A tyrosine on a helix near the C-terminus is the landmark of this site on a DUF2533 family protein from Bacillaceae: all three binding loops of the starting nanobody touch it. Nearby, another helix presents glutamates interspersed with aliphatic side chains. Every structure and outcome described here is a computational prediction, and none comes from an assay.

Target sequence: MSVHKEISAHSKKQHELVRTFASLEARREQAIEAAVLLCKEGKPFSVDGINAVTAEINELSQKYTIIPGRKVVTEEMVKEYVARI

Starting nanobody: EVQLVESGGGLVQPGGSLRLSCAASGFLFSIYSMSWVRQAPGKGLEWIGRIDPFGNTDYNPSLKSLVTISRDNSKNTLYLQMNSLRAEDTATYYCAKHAGFDSSYDGLLSFITYWGQGTTVTVSS

Predicted complex (target, then binder):
Amino acid sequence: MSVHKEISAHSKKQHELVRTFASLEARREQAIEAAVLLCKEGKPFSVDGINAVTAEINELSQKYTIIPGRKVVTEEMVKEYVARI
Amino acid sequence: EVQLVESGGGLVQPGGSLRLSCAASGFLFSIYSMSWVRQAPGKGLEWIGRIDPFGNTDYNPSLKSLVTISRDNSKNTLYLQMNSLRAEDTATYYCAKHAGFDSSYDGLLSFITYWGQGTTVTVSS
């Protein structure tokens, strides 16, 4: 994690926010890769797990400008990527 | 366990060309947008450009005529072709991985989830 430098008391809230975001991001990426692998195997897959995390990230992004938003993932996006890999 | 390893840096004469590579592992490379970023000595980070999973690119307007980003998803490799190099292109060049399914490109480094160690390019006669 790139946020292990000295942090003032005023930035403690920001540090906790970045850690929360990083955890949500990791969960979202794990869900994306799981859906891609299922689709690649011709198995049923869902984007609901991805988009539950996307919604948490976007809620945080609406409260804090330093947190970027993330796109809703559709089944068509997953299928399109799998067709190319 | 995500790894990004840049290579291809070195000494090059003004006006020369150079191709940098970034070998990626530990993630499904083909589904992520990727960026190149550089840092000249004593300067801040400068975003060079990005490439999405399908090969669509977008570049820093100040560098657009000098650089071309490409990728080979079968080799998990990102490339940066640089032409007509100048002394001001001397920098450390970094490969960077974006968040999944996100092609945002606005020079904000907060969208980058992993960085490489960098490869150094020196443009000198």
């Amino acid at each position: 994690m790139s946020v292990h430098k000295e942090i003032s008391a005023h930035s403690k809230k920001q540090h906790e926010l970045v850690r929360t975001f990083a955890s949500l991001e990791a969960r979202r990426e794990q869900a994306i890769e799981a859906a891609v692998l299922l689709c690649k195997e011709g198995k049923p897959f869902s984007v609901d797990g991805i988009n539950a995390v996307t919604a948490e990230i976007n809620e945080l992004s609406q409260k804090y400008t330093i947190i970027p938003g993330r796109k809703v993932v559709t089944e068509e996006m997953v299928k399109e990527y799998v067709a190319r890999i | 366990e995500v790894q990004l390893v840049e290579s291809g840096g070195g000494l090059v004469q003004p006006g020369g060309s150079l191709r940098l590579s970034c070998a990626a592992s530990g993630f499904l490379f083909s589904i992520y947008s990727m960026s190149w970023v550089r840092q000249a000595p004593g300067k801040g980070l400068e975003w060079i450009g990005r490439i999405d999973p399908f090969g669509n690119t977008d570049y820093n307007p100040s560098l657009k005529s000098l650089v071309t980003i490409s990728r080979d998803n079968s080799k998990n490799t990102l490339y940066l072709q640089m032409n007509s190099l100048r002394a001001e292109d001397t920098a450390t060049y970094y490969c960077a991985k974006h968040a999944g399914f996100d092609s945002s490109y606005d020079g904000l480094l907060s969208f980058i989830t992993y960085w490489g160690q960098g490869t150094t390019v020196t443009v000198s006669s």

Numbering runs sequentially along each chain, not by an antibody scheme. In the starting design, which is the first lead, binder residues Ile31, Pro53, Phe54 and Phe101 surround the target's Tyr81, while binder Tyr32 and Lys97 face the glutamates. Each mutant is made from the current lead and compared with it.

F54L, in CDR2, gives a far poorer predicted binder. Phe54 lies against target Glu80, Tyr81 and Arg84, with a backbone hydrogen bond to the arginine, whereas the leucine mutant cannot be placed reliably. A broad aromatic face probably covers this stretch of helix better than a branched chain.

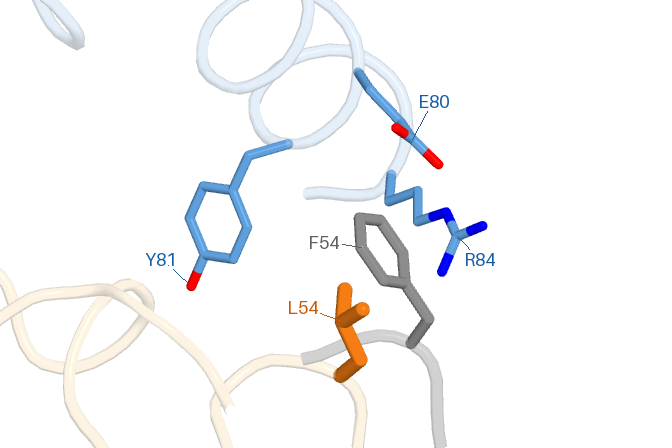
F54L beside target Glu80, Tyr81 and Arg84, with the old side chain gray, the new one orange and target residues blue. Here and below, any dashes link polar atoms that lie close in one sampled model; the text follows the consensus of the predictions, so the two can differ.

The CDR1 pair L28H and I31L underperforms badly in silico. In the lead, Leu28 contacts target Glu33 and Leu37, and Ile31 contacts target Val36 and Tyr81. The mutant has no dependable pose, and either change could be spoiling this packing.

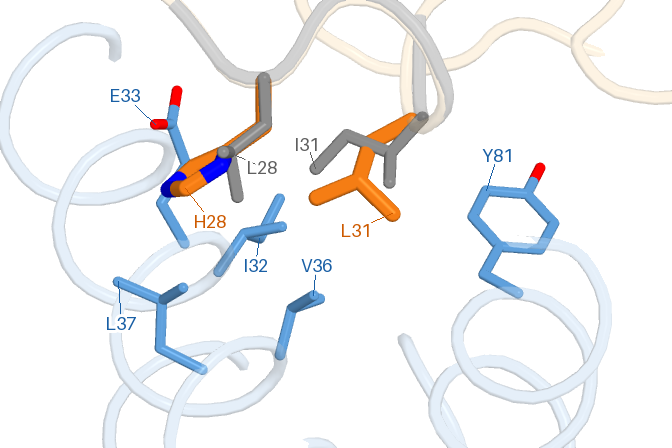
L28H and I31L laid onto the lead's pose, with target Ile32, Glu33, Val36, Leu37 and Tyr81.

With S30F and Y32H, also in CDR1, predicted binding is much poorer. Ser30 rests against target Ile85, while Tyr32 lies along target Glu29 and Glu33 and hydrogen-bonds to the latter. Histidine may be too short to keep that bond, but the modelled complex is uncertain and the bulkier phenylalanine could also contribute.

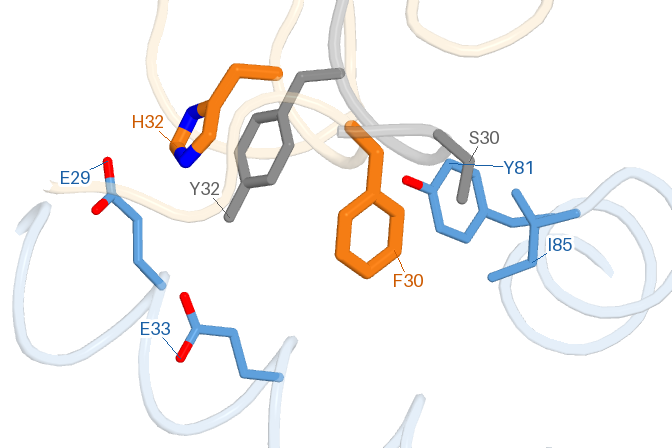
S30F and Y32H with target Glu29, Glu33, Tyr81 and Ile85.

The mutant combining F54W in CDR2 with S110Q in CDR3 outperforms the current lead in silico and replaces it. Trp54 keeps contact with target Tyr81 and Arg84, though the Glu80 contact and backbone hydrogen bond are absent from this model. Gln110, like the serine, only grazes target Pro68 and Arg70. The larger indole may suit the tyrosine and arginine better, but the two changes cannot be separated.

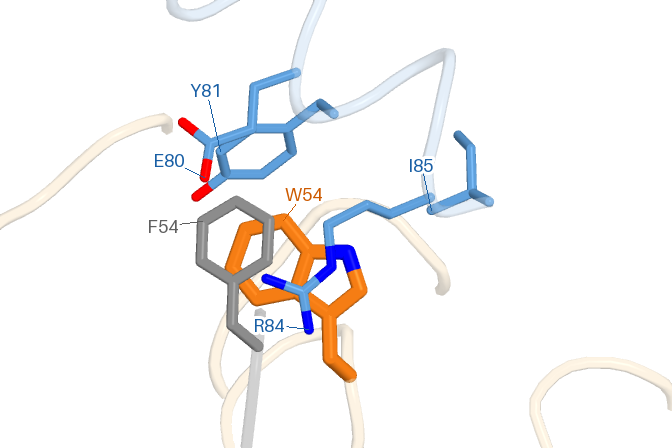
F54W with target Glu80, Tyr81, Arg84 and Ile85.

L28N in CDR1 together with A99R in CDR3 makes a far poorer predicted binder. The lead's Leu28 now supplements its packing with a backbone hydrogen bond to target Glu33, and its Ala99 sits against target Arg70. No reliable pose emerges for the mutant. Lost nonpolar surface and repulsion between arginines are both plausible causes.

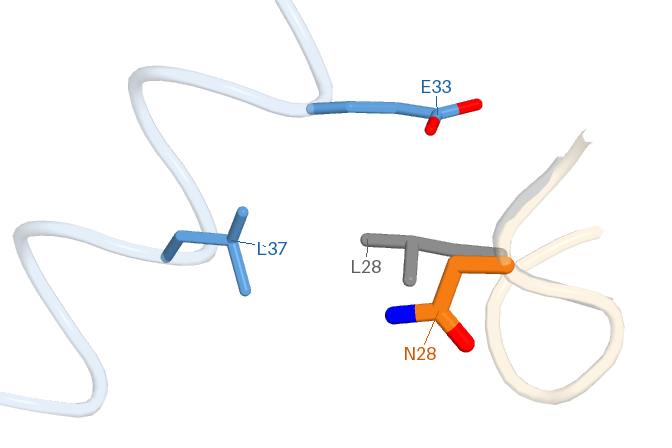
L28N laid onto the lead's pose, with target Glu33 and Leu37.

On its own, L28D underperforms by a wide margin in silico. The nanobody's placement becomes uncertain, but the chemistry suggests a reason: aspartate brings a negative charge toward target Glu33 and offers little hydrophobic surface to target Leu37.

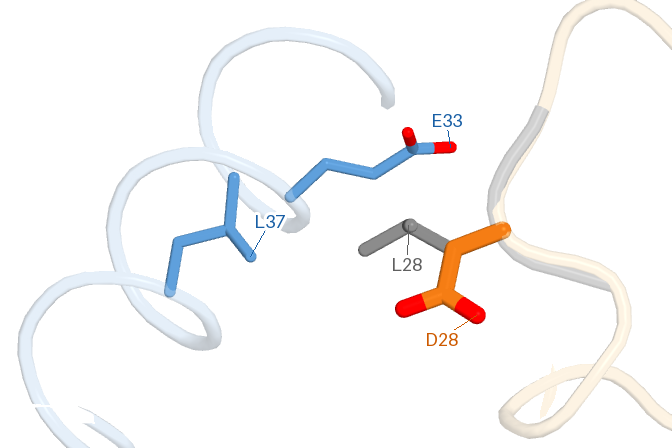
L28D superimposed on the lead's pose, beside target Glu33 and Leu37.

A99S yields a poorer predicted binder. Serine keeps the contact with target Arg70 and adds a hydrogen bond to it, yet the nanobody shifts and its Thr113 loses contact with target Glu25. The new bond apparently does not repay the disturbance to the overall fit.

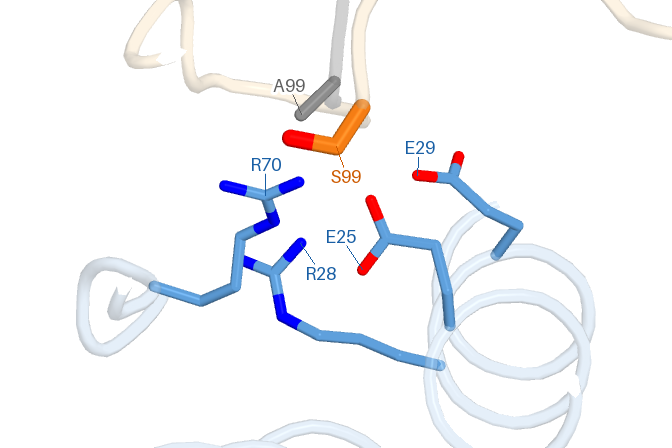
A99S among target Glu25, Arg28, Glu29 and Arg70.

Pairing the reversion W54F with T113H in CDR3 sharply lowers predicted binding. The changes replace the indole against target Tyr81 and Arg84 and the threonine against target Glu25, and leave no trustworthy pose. Since phenylalanine is accommodated in the starting design, histidine is a reasonable suspect, although it is not tested alone.

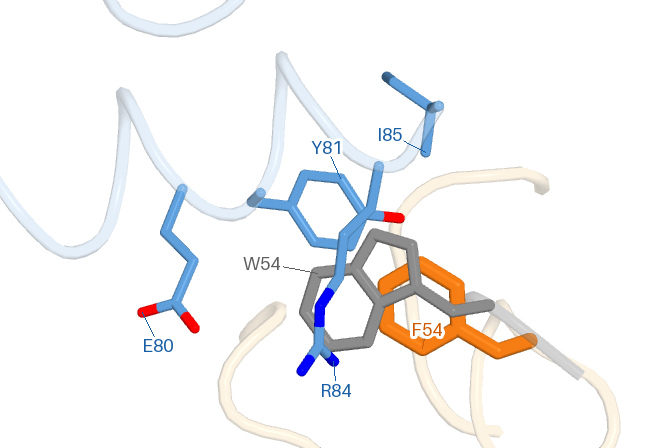
W54F with target Glu80, Tyr81, Arg84 and Ile85.

The Y32R mutant is a far poorer predicted binder. Arginine might seem a natural partner for target Glu29 and Glu33, but no well-defined complex results. The tyrosine's rigid ring and precisely placed hydroxyl appear to matter more here than complementary charge.

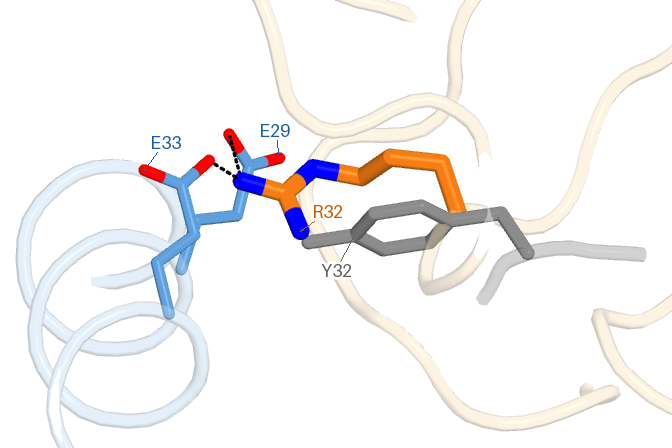
Y32R beside target Glu29 and Glu33.

L28T underperforms heavily in silico. The mutant has no settled pose to inspect, but threonine, shorter and more polar than leucine, probably cannot span target Glu33 and Leu37 in the same way.

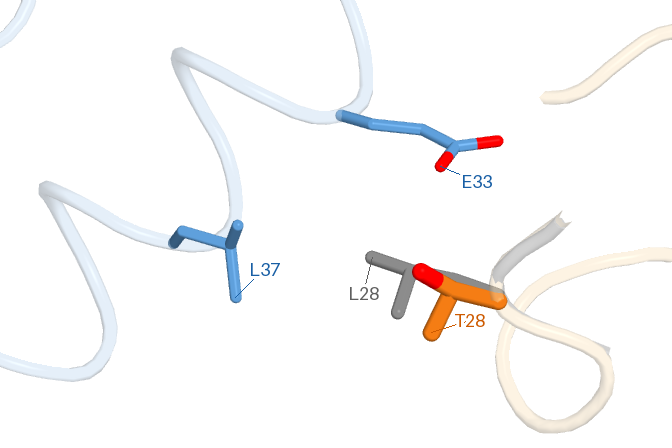
L28T laid onto the lead's pose, near target Glu33 and Leu37.

With L28F, the nanobody is a poorer predicted binder. The ring still meets target Glu33 but loses the backbone hydrogen bond and the contact with target Leu37, and binder Thr113 parts from target Glu25. The penalty is smaller than for the polar replacements, suggesting that both hydrophobicity and leucine's shape count.

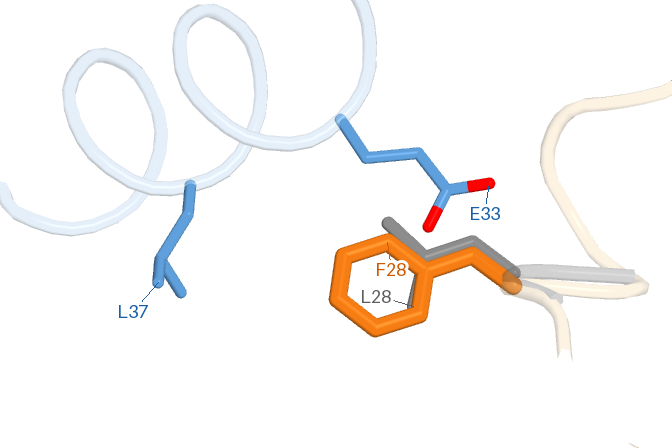
L28F beside target Glu33 and Leu37.

Y32L combined with T113I falls far below the current lead in silico. Both changes remove a hydroxyl near target glutamates, the first at Glu29 and Glu33 and the second at Glu25. Purely aliphatic groups may suit this acidic surface poorly, though the pose is unreliable and neither change is isolated.

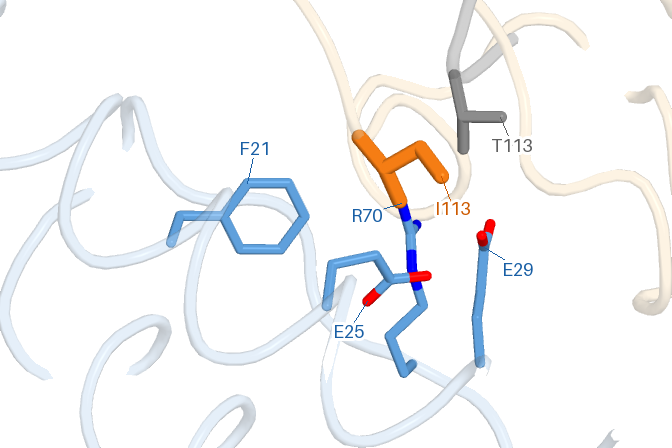
T113I with target Phe21, Glu25, Glu29 and Arg70.

T113N produces a far better predicted binder and becomes the current lead. Where threonine simply rests against target Glu25, asparagine keeps that contact and hydrogen-bonds to both Glu25 and Glu29. Its amide can donate to neighboring carboxylates, which probably explains the gain.

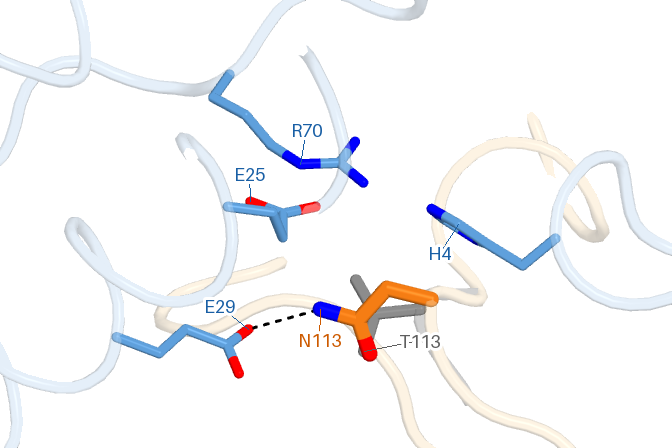
T113N with target His4, Glu25, Glu29 and Arg70.

The CDR3 pair S103D and L108S outperforms the lead in silico, and both changes are carried forward. Ser103 only brushes target Lys71, whereas Asp103 hydrogen-bonds to target Tyr81. In addition, binder Asp102 gains a salt bridge with Lys71, and binder Gln110 settles against target Pro68. Position 108 makes no lasting target contact before or after, but it could influence the loop's shape, so the credit belongs to the pair.

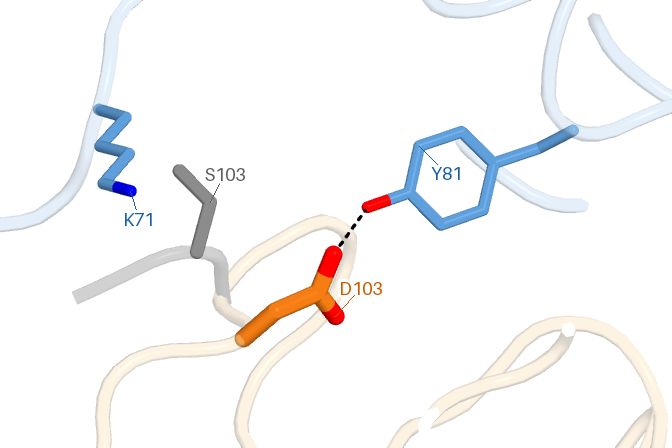
S103D with target Lys71 and Tyr81.

S30W underperforms in silico. The lead's serine hardly reaches target Ile85, while tryptophan contacts Val36, Lys40 and Ile85. Elsewhere, however, binder Ile31 loses target Ile85, binder Trp54 loses the contact it has by now made with target Glu80, and binder Asp103 loses its bond to Tyr81. The large ring seems to win its contacts at the expense of established ones.

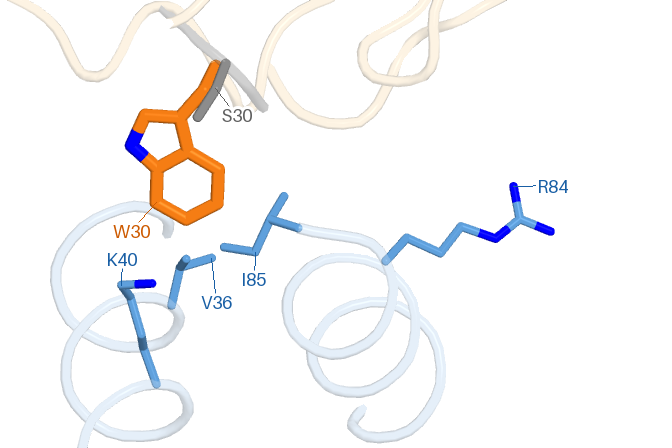
S30W among target Val36, Lys40, Arg84 and Ile85.

I31Y gives a poorer predicted binder. In the current lead, isoleucine fits against target Val36 and Ile85. Tyrosine keeps Val36 and trades Ile85 for Glu33 and Tyr81, while binder Trp54 loses target Glu80. A compact aliphatic group appears to fit this spot better.

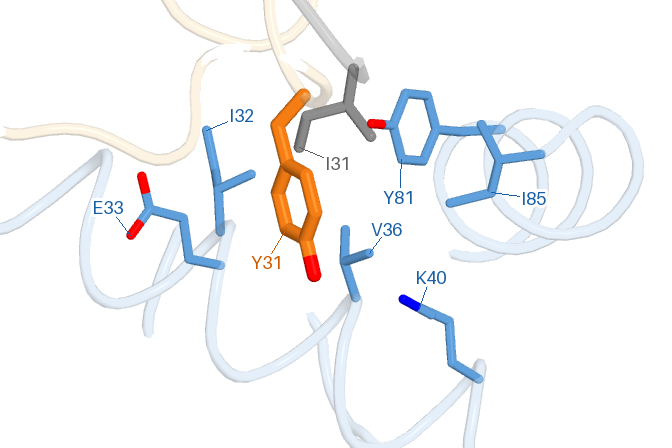
I31Y with target Ile32, Glu33, Val36, Lys40, Tyr81 and Ile85.

P53E in CDR2 with F111S in CDR3 underperforms severely in silico. Glu53 preserves proline's contact with target Tyr81 and adds a hydrogen bond, but binder Asp103 loses its own bond to that tyrosine and takes over the salt bridge to target Lys71 from binder Asp102. Position 111 only skims target Arg70 in either form. Competition for the tyrosine, loss of proline's rigidity or weaker support for CDR3 could each contribute.

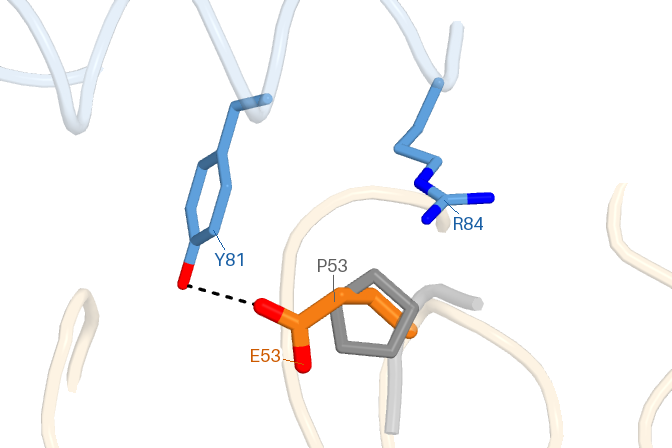
P53E beside target Tyr81 and Arg84.

The best design in the series carries F54W, S103D, L108S, S110Q and T113N. It is a far better predicted binder than the start, and its interface is modelled with confidence.

Final nanobody: EVQLVESGGGLVQPGGSLRLSCAASGFLFSIYSMSWVRQAPGKGLEWIGRIDPWGNTDYNPSLKSLVTISRDNSKNTLYLQMNSLRAEDTATYYCAKHAGFDDSYDGSLQFINYWGQGTTVTVSS

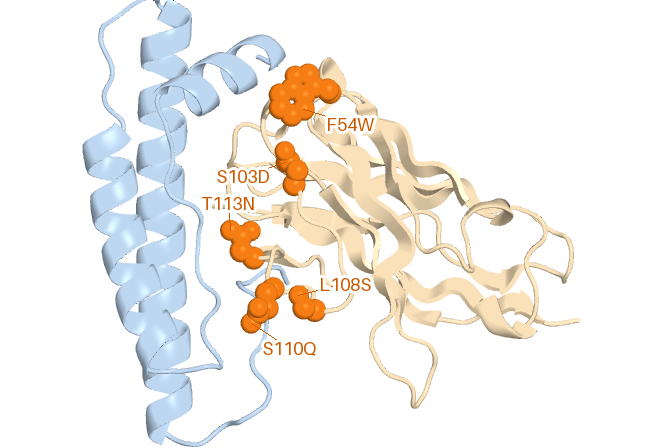
The whole final complex, with the target pale blue, the binder pale orange and the side chains that differ from the start as orange spheres.

The predictions favor a binder that encloses target Tyr81 with rings: proline at 53, a broad aromatic such as tryptophan at 54, and Phe101, which is never varied but also contacts target Ile32, Val36, Val73, Met77 and Val78. In CDR1 they favor aliphatic side chains of particular shape, with Leu28 against target Glu33 and Leu37, and Ile31 against target Val36 and Ile85.

Along the target's Glu25, Glu29 and Glu33, the preference is for well-placed hydrogen-bond donors. Binder Tyr32 bonds to Glu33, and in the final model binder Asn113 lies against Glu25 and bonds to Glu29, which also engages the binder's Lys97 and Gly100 backbone. Alanine at binder position 99 suits the space beside target Arg70, and the binder's Asp102 and Asp103 meet target Lys71 and Tyr81, respectively.

The predictions disfavor polar residues at binder position 28, bulky aromatics at 28, 30 or 31, leucine at 54 and the tested replacements for Tyr32. They also argue against any added contact or hydrogen bond that comes at the cost of the surrounding fit.